Scientist: The starting design is a 74-residue minibinder: MKLEAANFGSDRAGLIDNMKAAAKRFSDRTDEEARAVKEEFLRALRSGDPTDLAEVRPLFRQFLNHVFYRVVYR

Its target is a DUF4262 domain-containing protein from Cytophagales, or perhaps one domain of it: MQNRTHQELADNIQQHRWLVFNIMGDGDALPPFSYTVGLFGTFGHPEVVLSGLDHDVAHALLNEIGDDAARGIRRQEDVVYDDVLGGSPCLFKTVLPEHYEAYFGRALVFYQGTDFPVLQCVWPDAKMRFPGQGGYAFTTANQELLYQP

Structure prediction before any mutation:
């Protein structure tokens, strides 16, 4: 069973270089999220998760990050980037290992364990403030934080 | 929602198709400024070198930013 599911993921990642998985929120305290599987195996780039965005928007953004990784552009923790969200800044945070089993099931299957890095791409509010900055307009119901504040 | 695989192939043709699909998918989430950026990146796609997306990529990301802004902040 695990070998068949792993082989299906491996075949798809070989063909497409990475996959994006969209996970529904619970309609309450847990927002939806999307994450990549394959960036690490294919390019040595951490997998990337986006929380709290419409899946179509998150999918398009994750594909742009993946295309950059294919071109050799590696995103770094705690660096503010203005070329990911176009005109809005974002930053990347290292995802804590305690979240892997609850959030990244397809990555656990593909990598056969937890030995892969994940970055969260963190998006700002309308005044370009990030979670943890005073006055940040959103809550964890809008963007769940999978990293140490 | 169920498993959704990325449609990016290992070549540039898959990337171009995804940009075109995004333009269609998000067409109802745009204002006048976003439409202008969309038209500009689609023009650059049609006239550009299929092996080099350096001009198109920033325009496409500006378009995505307008969609992001509308979905998240409005």
């Amino acid at each position: 069973m695990q070998n068949r599911t792993h082989q299906e993921l491996a075949d798809n990642i070989q063909q497409h270089r990475w996959l994006v998985f969209n996970i529904m929120g619970d309609g309450d305290a847990l927002p939806p999220f999307s994450y990549t599987v394959g960036l690490f195996g294919t390019f040595g780039h951490p997998e990337v998760v986006l929380s709290g965005l419409d899946h179509d928007v998150a999918h398009a953004l994750l594909n742009e990050i993946g295309d950059d990784a294919a071109r050799g552009i590696r995103r770094q923790e705690d660096v503010v980037y203005d070329d990911v969200l176009g005109g809005s800044p974002c930053l990347f945070k290292t995802v804590l290992p305690e979240h892997y089993e609850a959030y990244f099931g397809r990555a656990l299957v593909f990598y056969q364990g937890t030995d892969f890095p994940v970055l969260q791409c963190v998006w700002p509010d309308a005044k370009m403030r990030f979670p943890g900055q005073g006055g940040y307009a959103f809550t964890t119901a809008n963007q769940e934080l999978l990293y140490q504040p | 929602m169920k498993l959704e695989a990325a449609n990016f192939g290992s070549d540039r043709a898959g990337l171009i198709d995804n940009m075109k699909a995004a333009a269609k998918r998000f067409s109802d989430r745009t204002d006048e400024e976003a439409r202008a950026v969309k038209e500009e990146f689609l023009r650059a796609l049609r006239s550009g070198d299929p092996t080099d997306l350096a001009e198109v990529r920033p325009l496409f990301r500006q378009f995505l930013n307008h969609v992001f802004y509308r979905v998240v902040y409005r």

How does the binder sit?

Colleague: Its first strand runs beside the target strand spanning Leu19 to Ile23. Its first and third helices lie against the target helix that carries Asp56, Ala60, Glu64 and Asp67, and its Tyr73 reaches the target loop around Pro124. All structures and outcomes here come from computation, with nothing measured.

Scientist: Taking that design as the template, what does R57A do?

Colleague: It underperforms badly in silico, so the template stands. Binder Arg57, on the third helix, forms a salt bridge with target Asp67 and rests against Arg71. With alanine, no reliable pose emerges. The charge pairing and long side chain apparently matter, despite the like charge nearby.

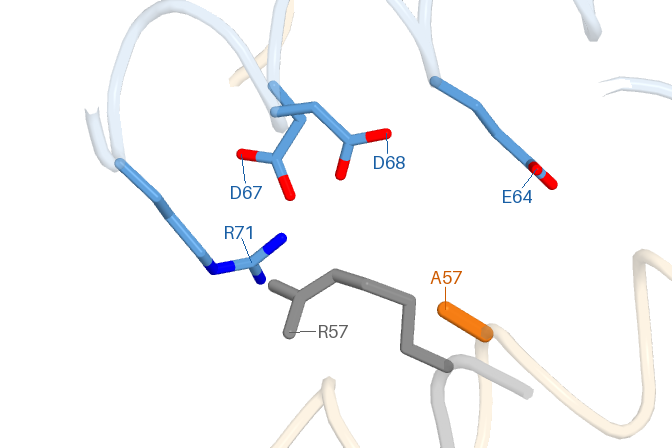
R57A beside target Glu64, Asp67, Asp68 and Arg71, with the old side chain gray, the new one orange and target residues blue. Throughout, dashed lines are the polar contacts of just the one model drawn; some don't hold up in repeat predictions, and the text doesn't count them.

Scientist: And L3A with M19Y?

Colleague: The pair is predicted to be helpful and becomes the template. Binder Leu3 lay against target Phe21 and Arg106, whereas alanine only grazes Asn22 and Ile23. On the binder's first helix, Met19 had no lasting partner, but tyrosine packs against target Glu64 and hydrogen-bonds to it. That could explain the gain, though neither mutation is tested alone.

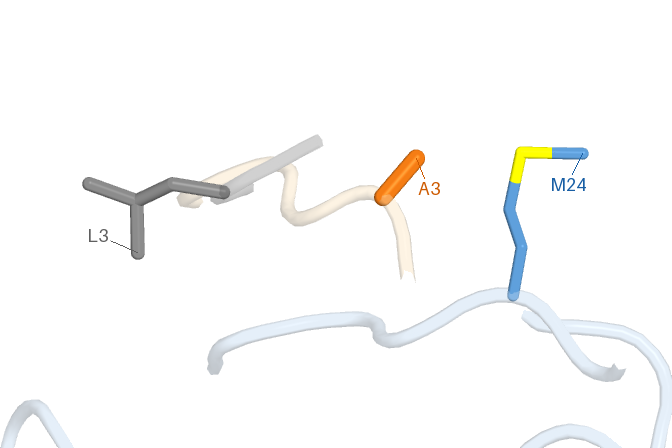
L3A near target Met24, with the old binder overlaid on the new pose.

Scientist: What about K2R?

Colleague: It outperforms the template in silico and is carried forward. In the binder's opening loop, lysine merely brushed target Ile23 and Met24. Arginine lies against Ile23, Leu30 and Phe33 and hydrogen-bonds to the backbone of Met24 and Pro31. Its broad guanidinium group probably suits a site offering both nonpolar surface and carbonyls.

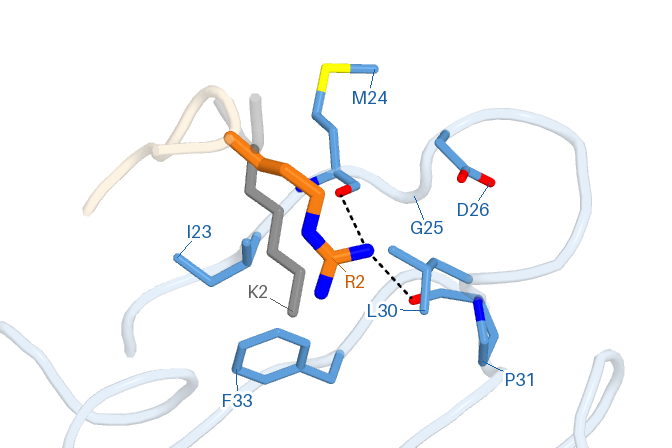
K2R among target Ile23, Met24, Leu30, Pro31 and Phe33.

Scientist: Next door, A3S?

Colleague: No real change is predicted, and alanine stays. Either residue touches target Met24 and pairs with it backbone to backbone, so the added hydroxyl seems to contribute little.

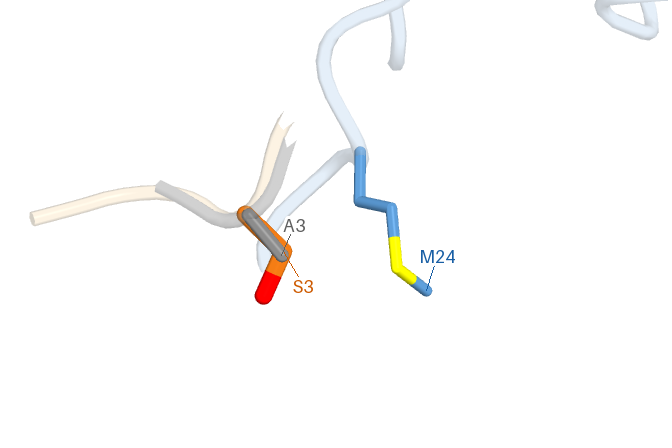
A3S beside target Met24.

Scientist: Suppose A5S, Y19H, R57F and R61N come together.

Colleague: They are predicted to be very harmful and are dropped. In the template, Ala5 pairs with the backbone of target Asn22, Tyr19 holds Glu64, Arg57 bridges to Asp67, and Arg61 to Glu64 and Asp68. The variant has no dependable pose. Removing positive charges facing an acidic helix is a plausible cause, but the blame can't be divided.

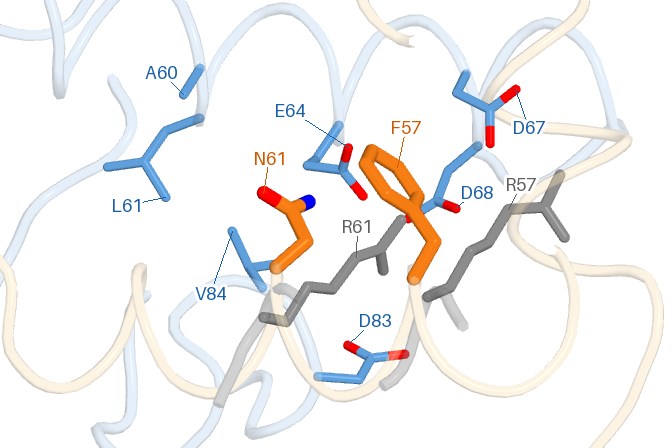
R61N and R57F near target Glu64, Asp67 and Asp68, with the variant overlaid on the earlier pose.

Scientist: What happens with N18R and A22R?

Colleague: Together they are predicted to be harmless but no help, so the template is unchanged. On the first helix, Arg18 skims target Asp67 much as asparagine skimmed Asn63. Arg22 forms salt bridges with target Glu64 and Asp67, where alanine had no stable contact. Perhaps losses elsewhere cancel that: binder Ser10, Phe68 and Tyr73 let go of target Arg17, Leu85 and Pro124, respectively.

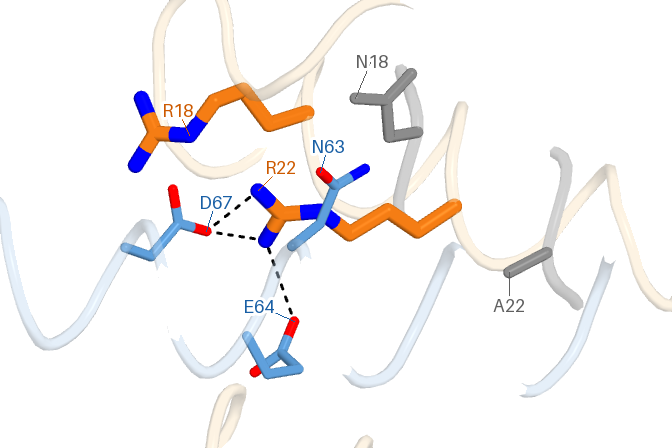
A22R and N18R with target Asn63, Glu64 and Asp67.

Scientist: How about R25M with F26V?

Colleague: That variant falls far below the template in silico and is discarded. Methionine rests on target Asp54, where arginine rested on Asp56. Binder Phe26 covered target Asp56 and Val57, but the smaller valine keeps no steady contact. Despite some new contacts, binder Tyr19 also loses target Glu64, and Arg29 its bridge to Asp54. Losing the ring may reseat the first helix, although methionine could contribute.

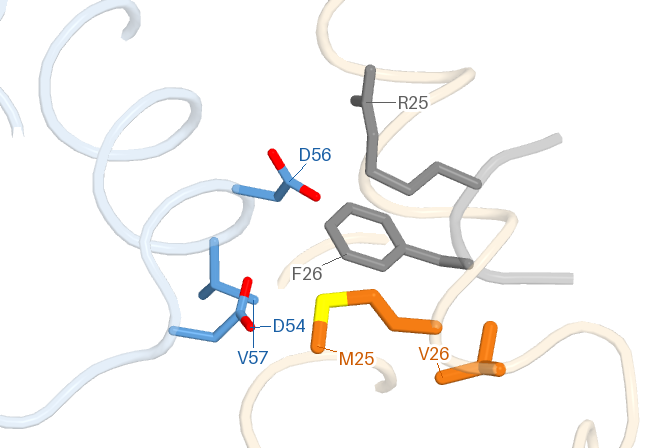
R25M and F26V near target Asp54, Asp56 and Val57, with the old binder overlaid on the new pose.

Scientist: And F8V, on the strand?

Colleague: It performs about level in silico, and the template keeps phenylalanine. Valine retains the packing on target His16 and the backbone hydrogen bond to His59, but gives up Leu19, while binder Arg2 loses its bond to Met24. This ring looks dispensable.

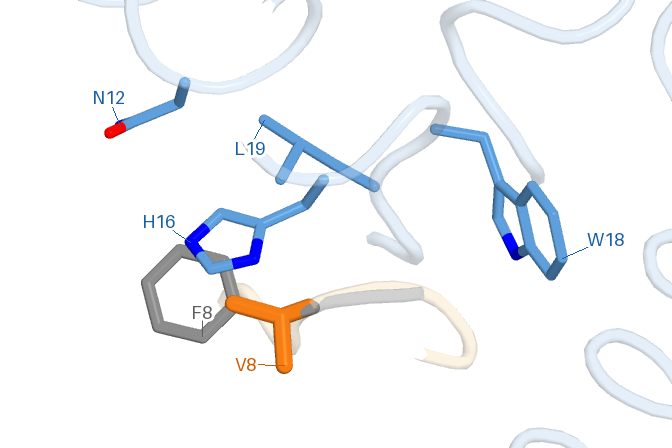
F8V among target Asn12, His16, Trp18 and Leu19.

Scientist: What comes of L15F, R57K, L64E and Y73N?

Colleague: The set underperforms severely in silico, without a trustworthy pose, and is left behind. Binder Leu15 was marginal at the interface, but Arg57 paired with target Asp67, Leu64 sat on Ala60 and Leu61, and Tyr73 packed against the Pro124 loop. Putting glutamate on a nonpolar patch or removing that ring could each be costly. Whether lysine alone could replace Arg57 remains open.

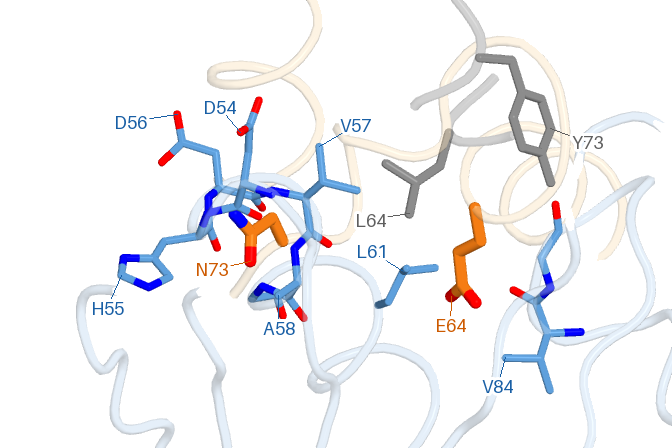
Y73N and L64E with target residues including Val57, Leu61 and Leu85, the variant overlaid on the earlier pose.

Scientist: What do N7E and G9P do?

Colleague: They are predicted to be harmful, so neither is kept. Binder Asn7 and Gly9 paired with the backbones of target Val20 and Trp18. Both bonds disappear: glutamate turns to target Asn12, Leu19 and Phe21, and proline leans on His16. Proline has no backbone NH to donate, so it may disrupt the strand pairing, though it isn't tested separately.

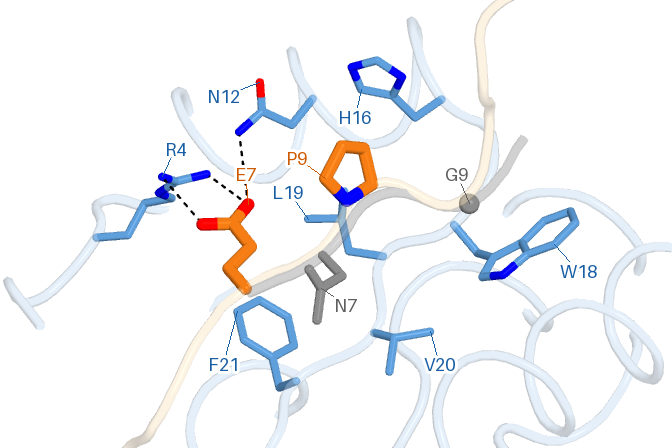
N7E and G9P near target Asn12, His16, Trp18, Leu19, Val20 and Phe21.

Scientist: And F60W, on the third helix?

Colleague: Predicted to be strongly harmful, it is set aside. Tryptophan packs on target Glu64 as phenylalanine did, and adds a hydrogen bond. Yet binder Tyr19 loses its packing on Glu64, Arg29 its bridge to Asp56, and Asn65 its bond to Ser88. The larger ring may displace its neighbours, outweighing the contacts gained.

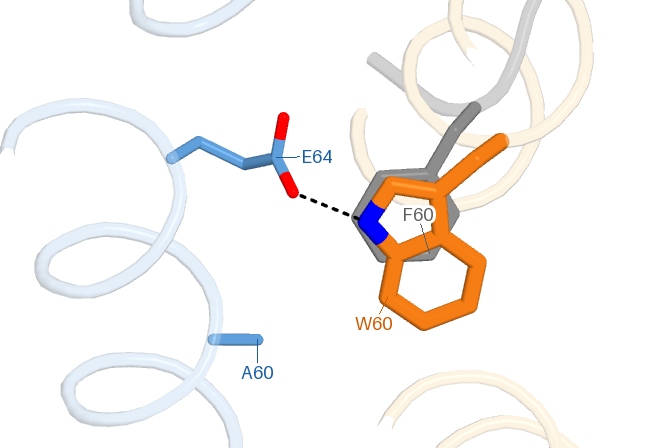
F60W beside target Ala60 and Glu64.

Scientist: Take R2L, A6M, G9Q and R12E.

Colleague: This combination underperforms in silico, and the template holds. Leucine only grazes target Ile23 and Met24, surrendering Arg2's packing and hydrogen bonds. Met6 loses alanine's contact with target Phe21, Gln9 trades backbone pairing with Trp18 for packing on Trp18 and Asn63, and Glu12 loses a faint touch on Arg17. Given the K2R result, losing Arg2 probably accounts for some of it.

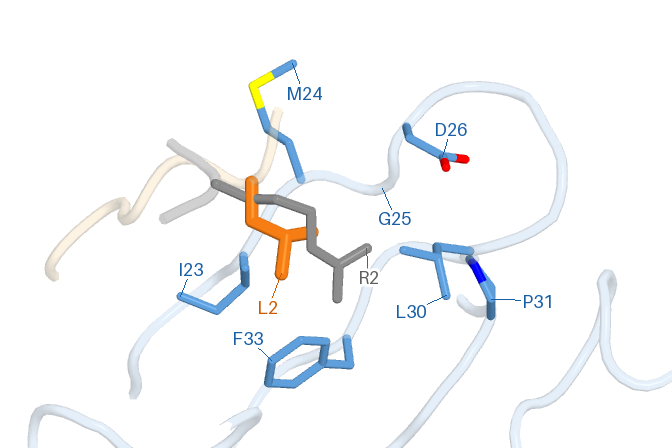
R2L among target Ile23, Met24, Leu30, Pro31 and Phe33.

Scientist: What about N7D, R29K, V67L and Y73W?

Colleague: A large loss is predicted, so they go no further. Binder Asp7 keeps asparagine's contacts and adds a bond to target Asn22, while position 67 goes from slight contact to nothing steady. Lys29 bridges to target Asp54 but no longer Asp56. Trp73 packs like tyrosine but loses the bond to target Asp125's backbone. Those missing polar links may matter, though the contacts don't fully explain so big a drop.

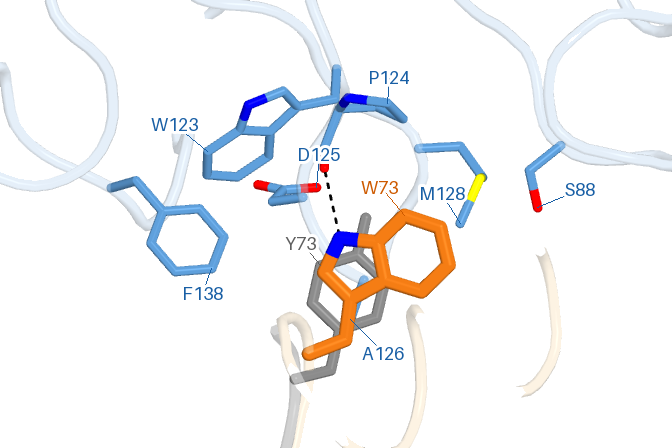
Y73W with target Trp123, Pro124, Asp125, Ala126, Met128 and Phe138.

Scientist: And E4P alone?

Colleague: It is predicted to be harmful, and glutamate stays. Binder Glu4 lies on target Phe21 and Ile23 and forms a salt bridge with Arg106. Proline holds none of these, and binder Arg2 and Ala3 lose their bonds to target Met24. The lost charge and a constrained backbone may both loosen this end.

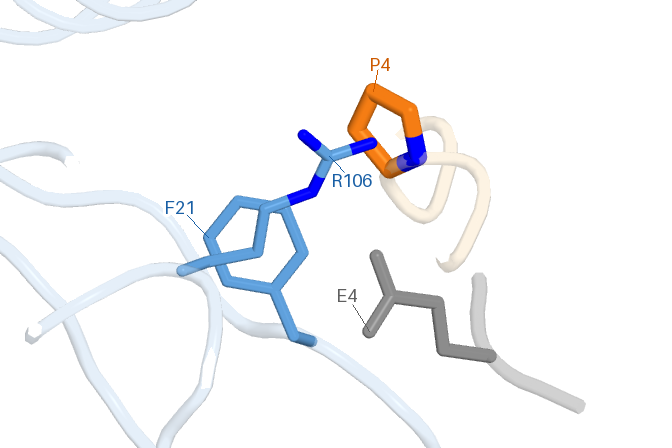
E4P near target Phe21 and Arg106, with the old binder overlaid on the new pose.

Scientist: How do N18L and V71N fare?

Colleague: They underperform heavily in silico and are not adopted. No convincing pose is found, although binder Asn18 and Val71 only brushed target Asn63 and Asp54. The contacts don't explain this result.

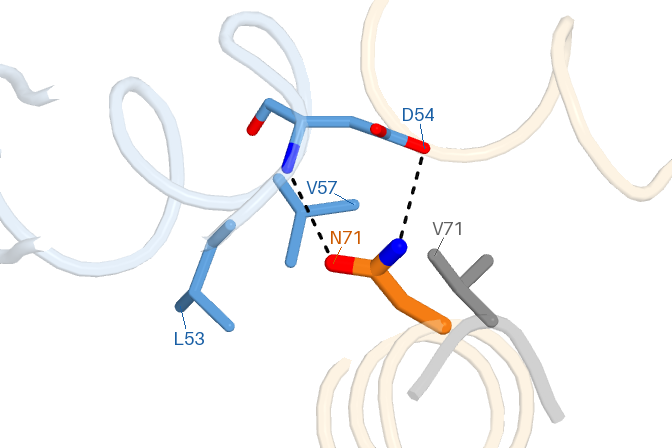
V71N near target Leu53, Asp54 and Val57.

Scientist: And D17E, A22R, R25Q and Y69R?

Colleague: This variant outperforms the template in silico and replaces it. Binder Arg22 now hydrogen-bonds to target His59 and packs on His59 and Ala60, different partners from those it took alongside N18R. Gln25 preserves the packing on target Asp56. Position 17 still has no steady partner, and position 69 shifts its light touch from target Ala126 and Met128 to Ser88. Binder Gln62 also settles on target Gly86. Arg22 may contribute, but no mutation is isolated.

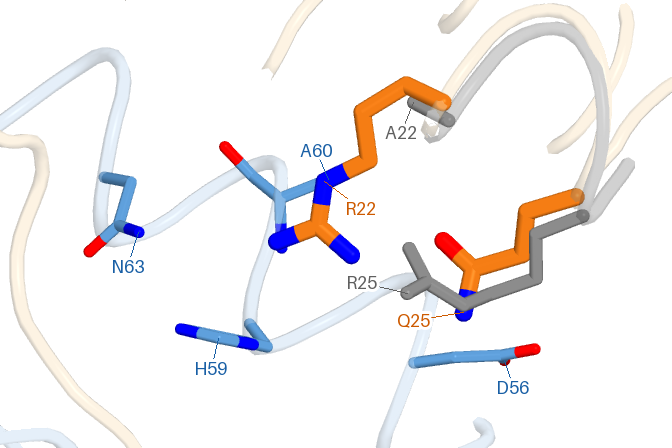
A22R and R25Q with target Asp56, His59, Ala60 and Asn63.

Scientist: What does Q62H do?

Colleague: It is predicted to be neutral, so glutamine remains. Histidine scarcely reaches target Gly86, suggesting that this third-helix contact counts for little.

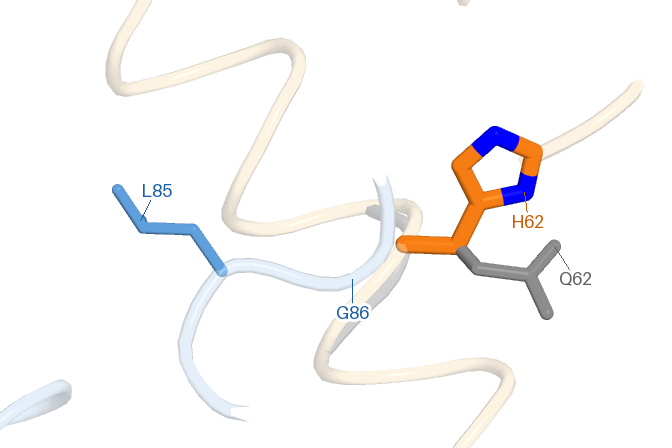
Q62H beside target Leu85 and Gly86.

Scientist: Which design is best overall?

Colleague: The one carrying K2R, L3A, D17E, M19Y, A22R, R25Q and Y69R, which far outperforms the start in silico and has a confidently predicted interface.

Its sequence is: MRAEAANFGSDRAGLIENYKARAKQFSDRTDEEARAVKEEFLRALRSGDPTDLAEVRPLFRQFLNHVFRRVVYR

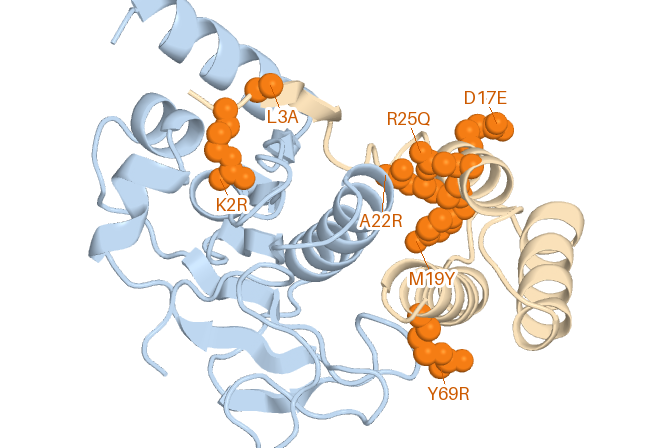
The final complex, with the target pale blue, the binder pale orange and side chains that differ from the start as orange spheres.

Scientist: So what does this target want from a binder?

Colleague: The predictions favor a strand paired with the target's backbone from Trp18 to Met24, anchored by binder Arg2 near target Phe33 and binder Glu4 at target Arg106. Small residues suffice at binder position 3, and valine is tolerated at 8.

Along the target's acidic helix, they favor arginine at binder position 57 and, on evidence from combined mutations, at 29 and 61, plus tyrosine at 19. Binder Phe26, Phe60 and Leu64 supply packing there. Phe68, Val72 and Tyr73 cover the region around target Trp123, though their individual importance is untested.

They disfavor proline in the pairing segment, stripping those arginines, and enlarging Phe60 to tryptophan. An extra hydrogen bond or salt bridge need not improve predicted binding when established contacts are lost along the way.